# Reshaping a nanobody surface against an antibiotic acetyltransferase

The target is a bacterial antibiotic acetyltransferase, and the binder is a nanobody; residues are numbered sequentially along each chain.

Target sequence: MLLKEYLKRWMWFKKKVKVMPGTIINGNTTIGFNSYVGYNCIISWSTIGNYVSIANNVNIGHGEHLTNDISTNVFFYKDKSVLTQLPIVIEDDVWIGTGAIILRGLKVGRGAIIGAGAVVTKDVPPYAIVVGVPARILRYRFDSSCILNIEKTSWWNLDVDEANKVIEKLREENIE

Starting binder sequence: EVQLVESGGGLVQAGGSLRLSCVASGITIGDRLLAWYRQPPGNERDWVATILRDSTYYADSVKGRFTVSRDNAKNTLYLQMNSLEPEDTATYYCWDLADDIWGQGTLVTVSS

A model of the two together, with the target as the first chain:
């Protein structure tokens, strides 16, 4: 237990990942480089990309019980692995607002924004802003030509200095 | 002028399958962000699926049953719908984010 926790903290340090106090990272959760996780989050069974910003009190990937069986109690399940199946994918450059809840088995597309307090019950398209309970698409951050230009650069795979150069060039090309 | 034209809708029994097509003209769909939406009778238009390059995203109610894909040679977006349920009854629209263009829709009716 101590060694496993130490190795996890070492890997976060190498990737420049910051995980604030009170946050619990369970299961085989991985976090990409230059990502931030705020205070008092609970994150399980997730693959988290690069440059992700997770605010405070966010809950991702909690175990889910069957809704189509006679009982909701796991004592009666034939296959208890259902609780830990269907991992969550949080793609690069996602921002998750404070108090959001993201259910299991979902993919949050690159560059999406999850509004504060939102309850995400389905995949979120890339660059979409979703809000509410249940979360609905409010709008997209950019038009498709801008999104394509951003995607061609793969800037989220670069270190901060190189990423900044690419982002500055994108700003000049896509904002007048 | 950009146009999107859906086809492939019809009447199908529960458990059946349909493939919807959305043919684009006036643009090359390429790697664009494209989506399927549906409007059940008397209800609001709901998001169904999105494709951006090779990545796909789905509403919970259709995940595992529906597959969005594209064929750039035919300039066409597809929605493969399997294990259809009466709740899937709706008019299905394809949507192009870049130009904020909707097709005219194709009706899918799933009978029990």
């Amino acid at each position: 237990m101590l060694l496993k926790e130490y190795l996890k903290r070492w890997m976060w340090f190498k990737k420049k990942v910051k995980v604030m106090p009170g946050t619990i990272i369970n299961g085989n959760t991985t976090i990409g480089f230059n990502s931030y996780v705020g205070y008092n989050c609970i994150i399980s069974w997730s693959t988290i990309g690069n440059y992700v910003s997770i605010a405070n009190n966010v809950n991702i990937g909690h175990g889910e019980h069957l809704t189509n069986d006679i009982s909701t109690n796991v004592f009666f399940y034939k296959d208890k692995s259902v609780l830990t199946q269907l991992p969550i994918v949080i793609e690069d450059d996602v921002w998750i607002g404070t108090g959001a809840i993201i259910l299991r088995g979902l993919k949050v597309g690159r560059g999406a924004i999850i509004g504060a307090g939102a309850v995400v019950t389905k995949d979120v398209p890339p660059y979409a802003i979703v809000v509410g309970v249940p979360a609905r698409i409010l709008r997209y951050r950019f038009d498709s030509s801008c999104i394509l230009n951003i995607e061609k650069t793969s800037w989220w795979n670069l270190d901060v200095d190189e990423a900044n150069k690419v982002i500055e060039k994108l700003r000049e090309e896509n904002i007048e | 002028e950009v146009q999107l034209v859906e086809s492939g809708g019809g009447l199908v029994q529960a458990g059946g399958s349909l493939r919807l097509s959305c043919v684009a003209s006036g643009i090359t769909i390429g790697d664009r962000l494209l989506a399927w939406y549906r409007q059940p009778p008397g209800n609001e238009r709901d998001w169904v699926a999105t494709i951006l390059r090779d990545s796909t995203y789905y509403a919970d109610s259709v995940k595992g049953r529906f597959t969005v894909s594209r064929d750039n040679a035919k300039n066409t977006l597809y929605l493969q719908m399997n294990s259809l349920e009466p709740e899937d009854t709706a008019t299905y629209y394809c949507w192009d984010l870049a130009d904020d263009i909707w097709g005219q829709g194709t009706l899918v009716t799933v009978s029990s």

Nothing here was measured in a laboratory: the structures are computed, and each effect is called from a structure prediction model's own scoring of the interface.

## The CDR3 tip, facing Tyr140 and Ser144

Here the swap Leu97 to Phe in the binder is examined. Binding to the target is predicted to be diminished by it, so the starting binder remains the template. Leu97 sits in CDR3, where its greasy side chain rests against the target's Tyr140 and Ser144. With Phe in its place, the model no longer settles on a reliable position for the residue, so its new contacts cannot be read. One plausible reason is size: a bulky, rigid ring may not fit where the smaller, more flexible leucine did.

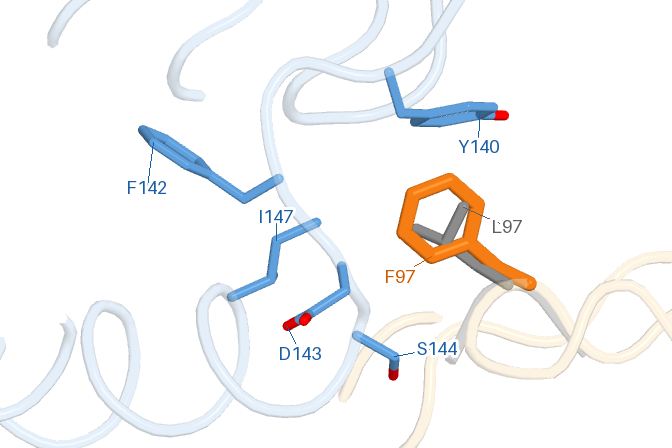
Close-up of the binder's Leu97 to Phe swap, with the old side chain in gray, the new one in orange and the target's Tyr140, Phe142, Asp143, Ser144 and Ile147 in blue. The close-ups each come from a single predicted structure, whose polar contacts are dashed; the text follows the consensus of the predictions, so the two can differ.

One residue earlier in CDR3, Asp96 to Glu was evaluated for its effect on binding to the target, and the predicted call is favorable. The swap is carried into the template. Asp96 makes no lasting contact with the target. Glu keeps the negative charge but is one carbon longer, and it just reaches the target's Ser144. That extra reach toward a polar residue may be what helps, though so slight a contact is thin evidence for the gain.

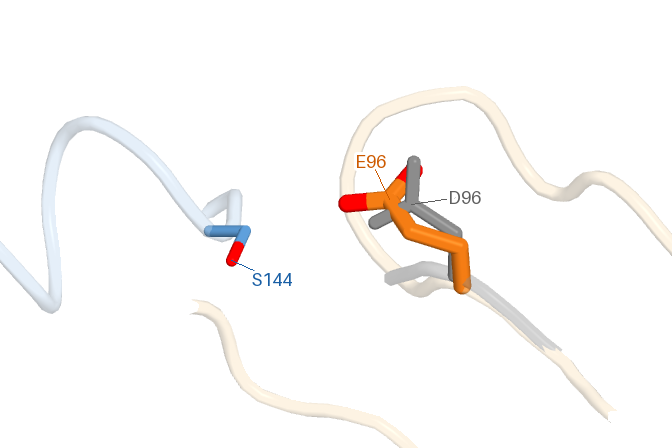
Close-up of the binder's Asp96 to Glu swap beside the target's Ser144.

## CDR2, from Lys122 to Glu151

The Ala59 to Thr variant of the binder is predicted to engage the target far more strongly than the template did, and Thr59 is kept. Position 59 lies at the end of CDR2, near the target's Lys122. Alanine only grazes that lysine, whereas threonine rests firmly against it. Threonine is both larger and more polar than alanine, and either property could suit the long, charged lysine side chain. This trial cannot separate the two, and one improved contact seems modest beside so large a predicted gain.

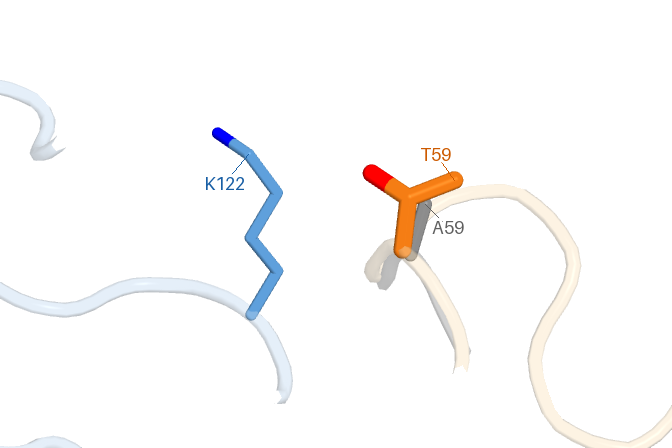
Close-up of the binder's Ala59 to Thr swap beside the target's Lys122.

Predicted binding after Arg53 to Gly is weaker, and the template keeps its arginine. Arg53, in CDR2, reaches the target's Glu151. It forms a salt bridge with that residue, hydrogen-bonds to its backbone and lies against it. Glycine has no side chain to do any of this, and no steady target contact remains at the position. The likely cost is the loss of a positive charge paired with a negative one.

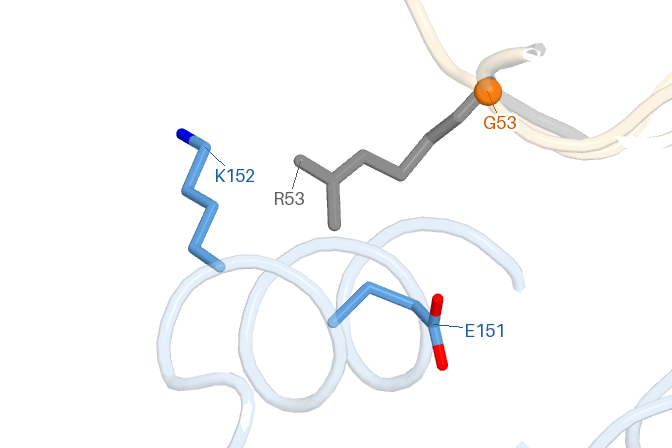
Close-up of the binder's Arg53 to Gly swap beside the target's Glu151 and Lys152.

Here Tyr57 to Lys is examined. Binding to the target is predicted to be greatly diminished by it, and the swap is dropped. Tyr57 is a hub of CDR2: it hydrogen-bonds to the target's Glu91 and touches Glu91, Lys107, Gly109, Asp123, Pro125 and Pro126. The model gives no trustworthy placement for Lys57, so its contacts stay unknown. Lysine could in principle pair with an acidic neighbor, but it lacks tyrosine's broad aromatic ring, and that loss probably matters more.

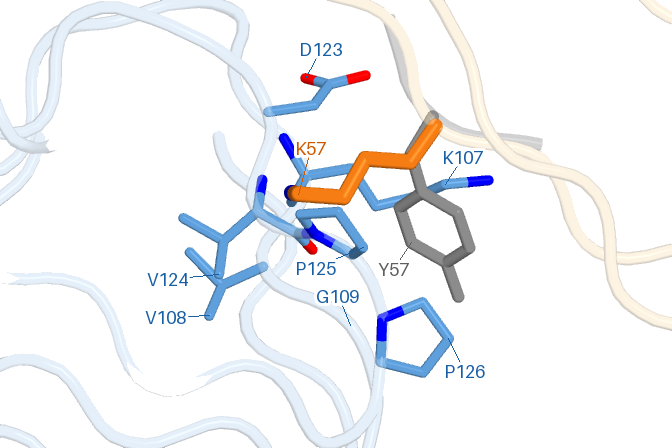
Close-up of the binder's Tyr57 to Lys swap, with the variant laid onto the earlier design's pose, near the target's Lys107, Val108, Gly109, Asp123, Val124, Pro125 and Pro126.

## CDR3 beside the Phe142 backbone

Leu97 to Asn was evaluated for its effect on binding to the target, and the predicted call is favorable; Asn97 joins the template. In the current template, Leu97 touches the target's Tyr140, Asp143 and Ser144. Asparagine gives up Tyr140, stays against Asp143 and Ser144, and adds a side-chain hydrogen bond to the backbone of Phe142. Nearby, the binder's Arg32 gains a hydrogen bond to Ser144 and contact with Ser145. A compact polar side chain appears to suit this polar patch better than a greasy one.

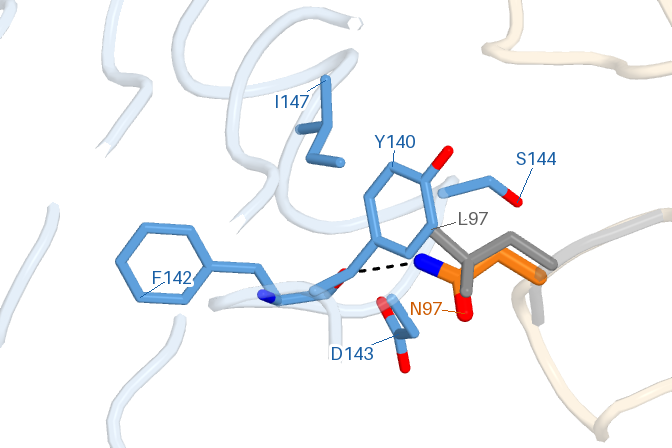
Close-up of the binder's Leu97 to Asn swap beside the target's Tyr140, Phe142, Asp143, Ser144 and Ile147.

## The CDR2 center, around Glu91 and the prolines

The Tyr57 to Ser variant of the binder is predicted to engage the target far less strongly than the template did, so Tyr57 stays. Serine still touches the target's Asp123 and Pro125, but the hydrogen bond to Glu91 and the contacts with Glu91, Lys107, Gly109 and Pro126 vanish. Elsewhere, the binder's Arg53 picks up Leu148 while Leu33 lets go of Pro126. Serine keeps a hydroxyl but is probably too small to fill the space that the tyrosine ring occupies.

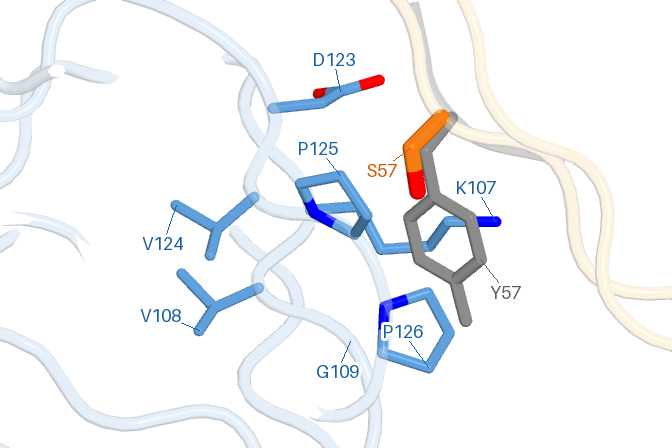
Close-up of the binder's Tyr57 to Ser swap beside the target's Lys107, Val108, Gly109, Asp123, Val124, Pro125 and Pro126.

Predicted binding after Ser55 to Asp is weaker, and the template is unchanged. Ser55, also in CDR2, makes only light contact with the target's Glu91 and Lys107. Aspartate brings a negative charge close to Glu91, which is negative too. Repulsion between them is the natural suspect, even with the positive Lys107 in the neighborhood. The binder's Leu33 also loses its contact with Pro126.

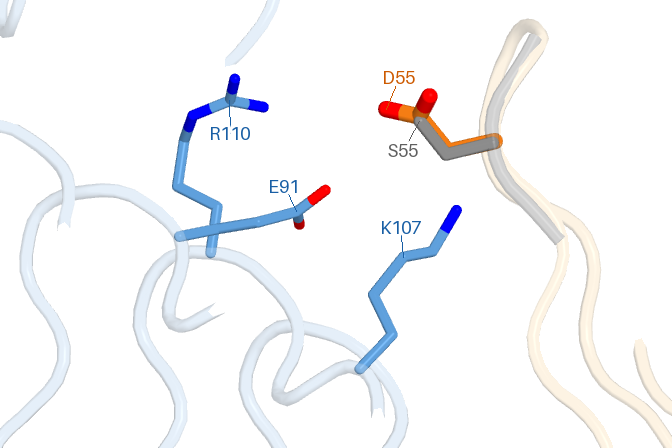
Close-up of the binder's Ser55 to Asp swap beside the target's Glu91, Lys107 and Arg110.

Here Tyr57 to Pro is examined. Binding to the target is predicted to be greatly diminished by it, and the template keeps tyrosine. The same wide set of contacts is at stake, from Glu91 across to Pro126. No dependable position is predicted for Pro57, so what it touches cannot be said. Proline is smaller than tyrosine and has neither an aromatic ring nor a hydroxyl, so it probably cannot stand in for either part of tyrosine's role.

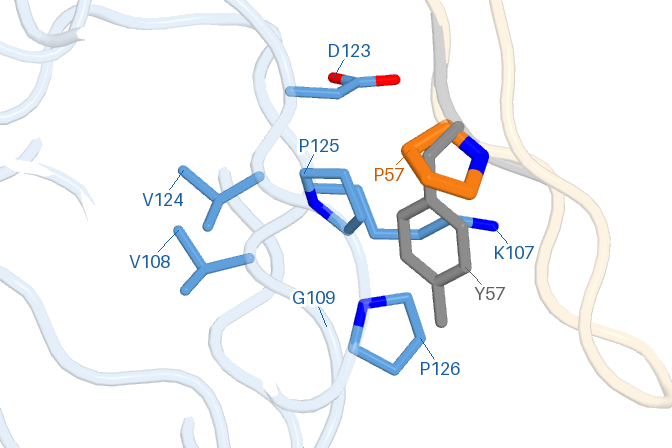
Close-up of the binder's Tyr57 to Pro swap, with the variant laid onto the earlier design's pose, near the target's Lys107, Val108, Gly109, Asp123, Val124, Pro125 and Pro126.

Leu52 to Phe was evaluated for its effect on binding to the target, and the predicted call is unfavorable. The template retains Leu52, a CDR2 residue set against the target's Pro126, Tyr127, Ile147 and Glu151. Phenylalanine trades Tyr127 for Leu148 and keeps the rest. Around it, Arg32 loses its contacts with Ser144 and Ser145, and Leu33 leaves Pro126, while Leu33's backbone and Asn97 each gain a hydrogen bond to Ser144. The bulkier ring may be unsettling a fit that leucine allows.

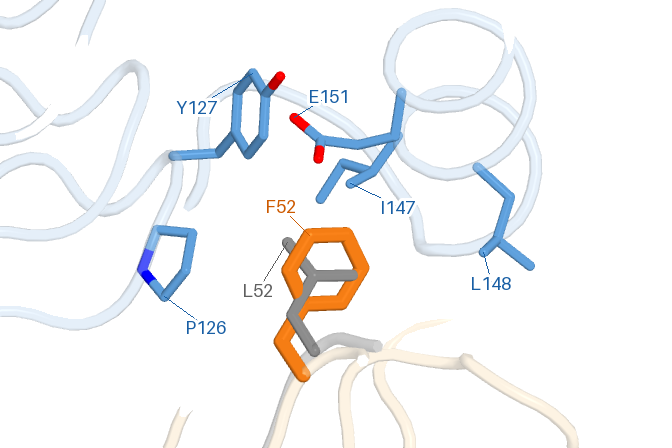
Close-up of the binder's Leu52 to Phe swap beside the target's Pro126, Tyr127, Ile147, Leu148 and Glu151.

The Tyr57 to His variant of the binder is predicted to engage the target far less strongly than the template did, and it is set aside. This is an instructive swap, because histidine is aromatic and keeps contact with the target's Lys107, Gly109, Asp123, Pro125 and Pro126. It even adds Val124 and a hydrogen bond to the backbone of Gly109. What it lacks is any contact with Glu91, including the hydrogen bond. Arg32's bond to Ser144 and Leu33's contact with Pro126 go as well. A smaller ring without tyrosine's hydroxyl seems not to be enough.

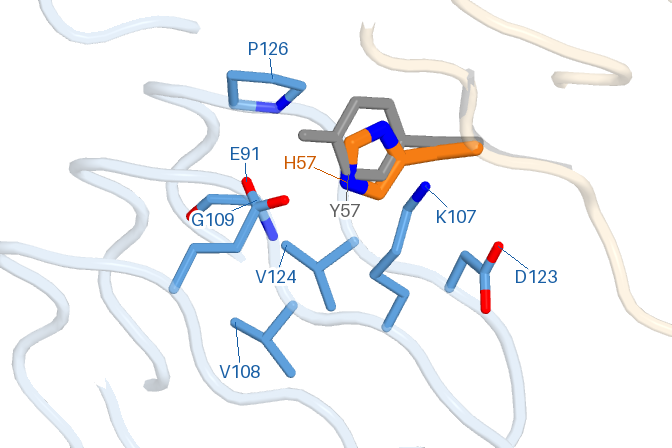
Close-up of the binder's Tyr57 to His swap beside the target's Glu91, Lys107, Val108, Gly109, Asp123, Val124 and Pro126.

## CDR3 and CDR1 side by side

Predicted binding after Asn97 to Tyr is far weaker, so Asn97 remains in the template. Tyrosine still hydrogen-bonds to the backbone of the target's Phe142, and it now touches Tyr140, Phe142 and Ile147 in place of Asp143 and Ser144. The binder's Ala98 gains Ser145, but Arg32 loses both Ser144 and Ser145, and Leu33 loses Tyr140. The Phe142 bond alone therefore does not secure a good prediction; the bulk of tyrosine probably crowds this spot.

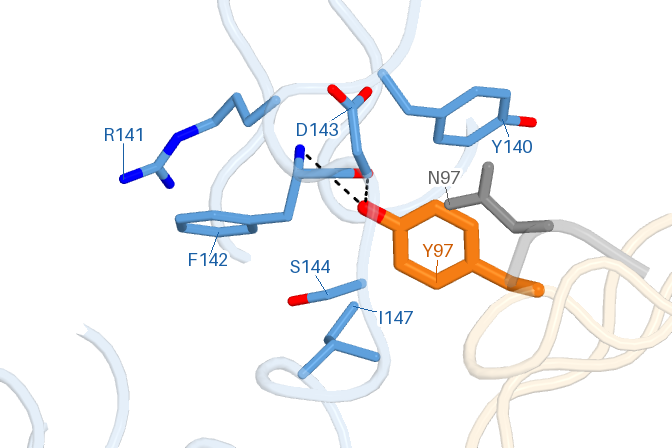
Close-up of the binder's Asn97 to Tyr swap beside the target's Tyr140, Arg141, Phe142, Asp143, Ser144 and Ile147.

Here Leu33 to Ile is examined. Binding to the target is predicted to be diminished by it, and Leu33 is retained. This CDR1 residue rests on the target's Pro126 and Tyr140. Isoleucine keeps both and adds Ser144 and Ile147, so its own contacts do not explain the decline. The one loss seen is at a distance, where the binder's Lys63 no longer lies against Asp123. Isoleucine has the same size as leucine but branches differently, which may matter here.

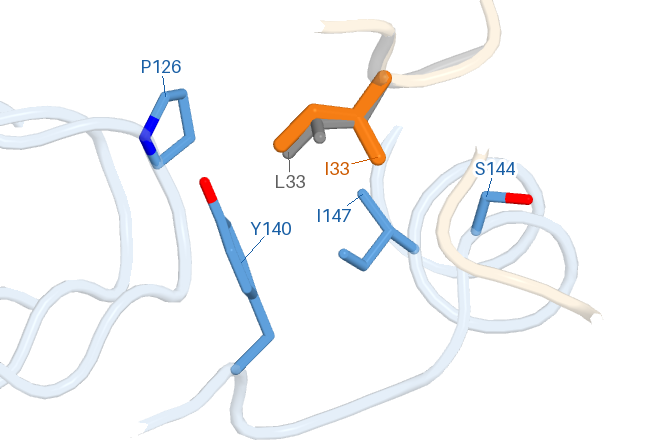
Close-up of the binder's Leu33 to Ile swap beside the target's Pro126, Tyr140, Ser144 and Ile147.

## The edges: Lys122 and the serine pair

Thr59 to Val was evaluated for its effect on binding to the target, and the predicted call is unfavorable; Thr59 stays in the template. Threonine's contact with the target's Lys122 is now only light, and valine presses on that lysine more fully, yet the prediction still falls. Lys63 again loses its contact with Asp123. Valine is close to threonine in size but lacks the hydroxyl, so polarity, rather than contact alone, probably contributes to threonine's advantage.

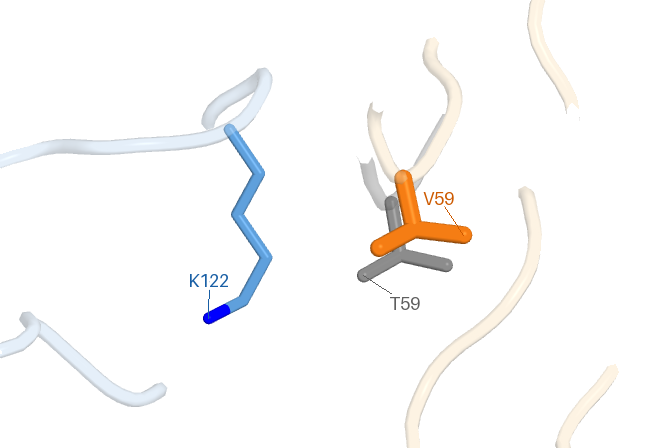
Close-up of the binder's Thr59 to Val swap beside the target's Lys122.

The Arg32 to Tyr variant of the binder is predicted to engage the target less strongly than the template did, and Arg32 is kept. From CDR1, Arg32 hydrogen-bonds to the target's Ser144 and touches Ser145. Tyrosine rests on Ser144 and Leu148 instead, without that bond. Leu33's backbone gains a hydrogen bond to Ser144 but its side chain leaves Pro126. Losing arginine's charged, strongly polar end beside two serines is a reasonable explanation.

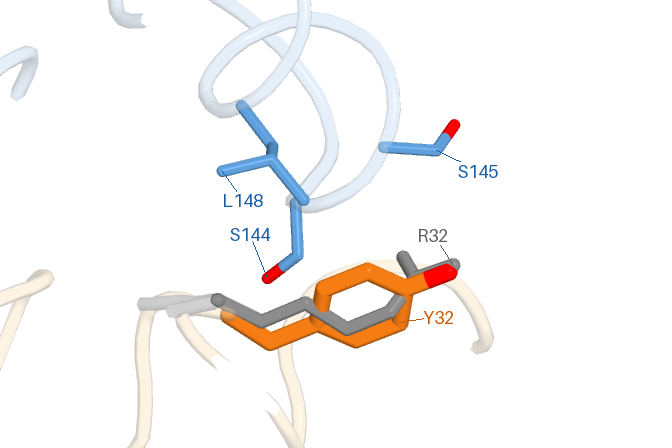
Close-up of the binder's Arg32 to Tyr swap beside the target's Ser144, Ser145 and Leu148.

## The finished interface and what this target wants

The best design carries three swaps from the start, Asp96 to Glu, Ala59 to Thr and Leu97 to Asn, and is predicted to bind far better than the starting binder.

Final binder sequence: EVQLVESGGGLVQAGGSLRLSCVASGITIGDRLLAWYRQPPGNERDWVATILRDSTYYTDSVKGRFTVSRDNAKNTLYLQMNSLEPEDTATYYCWENADDIWGQGTLVTVSS

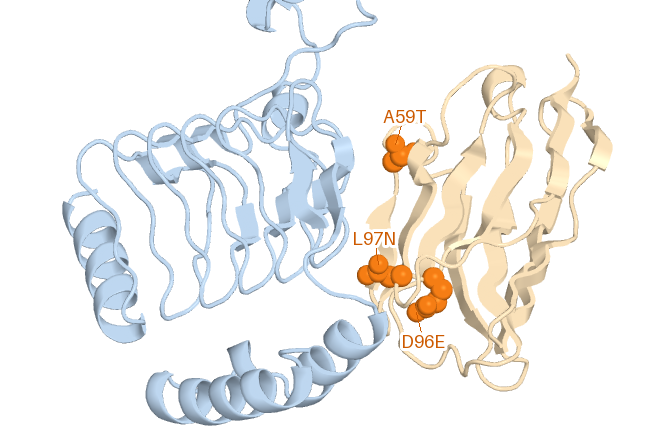
The whole final complex, with the target in pale blue, the binder in pale orange and the side chains that differ from the start as orange spheres.

The predictions favor tyrosine at binder position 57 above all. Lysine, serine, proline and histidine all fare far worse there, and histidine shows that keeping many of the contacts is not sufficient. A large aromatic ring that also hydrogen-bonds to the target's Glu91 is the safest reading. Nearby, position 55 should not bring a negative charge toward Glu91.

At position 97 the predictions favor a compact polar residue: asparagine beats leucine, while phenylalanine and tyrosine both fall short. Beside it, glutamate at 96 is preferred to aspartate, and in the final model it hydrogen-bonds to the target's Ser144. Arginine at 32 serves the same serine patch better than tyrosine.

At position 59, threonine is favored over both alanine and valine, which points to modest size together with polarity near Lys122. Arginine at 53 suits the acidic Glu151, and glycine there gives that pairing away. Positions 33 and 52 favor leucine over the one alternative tried at each, although for 33 the contacts leave the reason open.

Other binder residues also hold the modelled interface together, among them Trp47, Tyr58 and Lys63, which forms a salt bridge with the target's Asp123. No swap was tried at these, so their importance is inferred from contacts alone. Overall, the predictions favor matching charge and polarity to the target's surface, and they warn against adding bulk in CDR3 or counting contacts as if more were always better.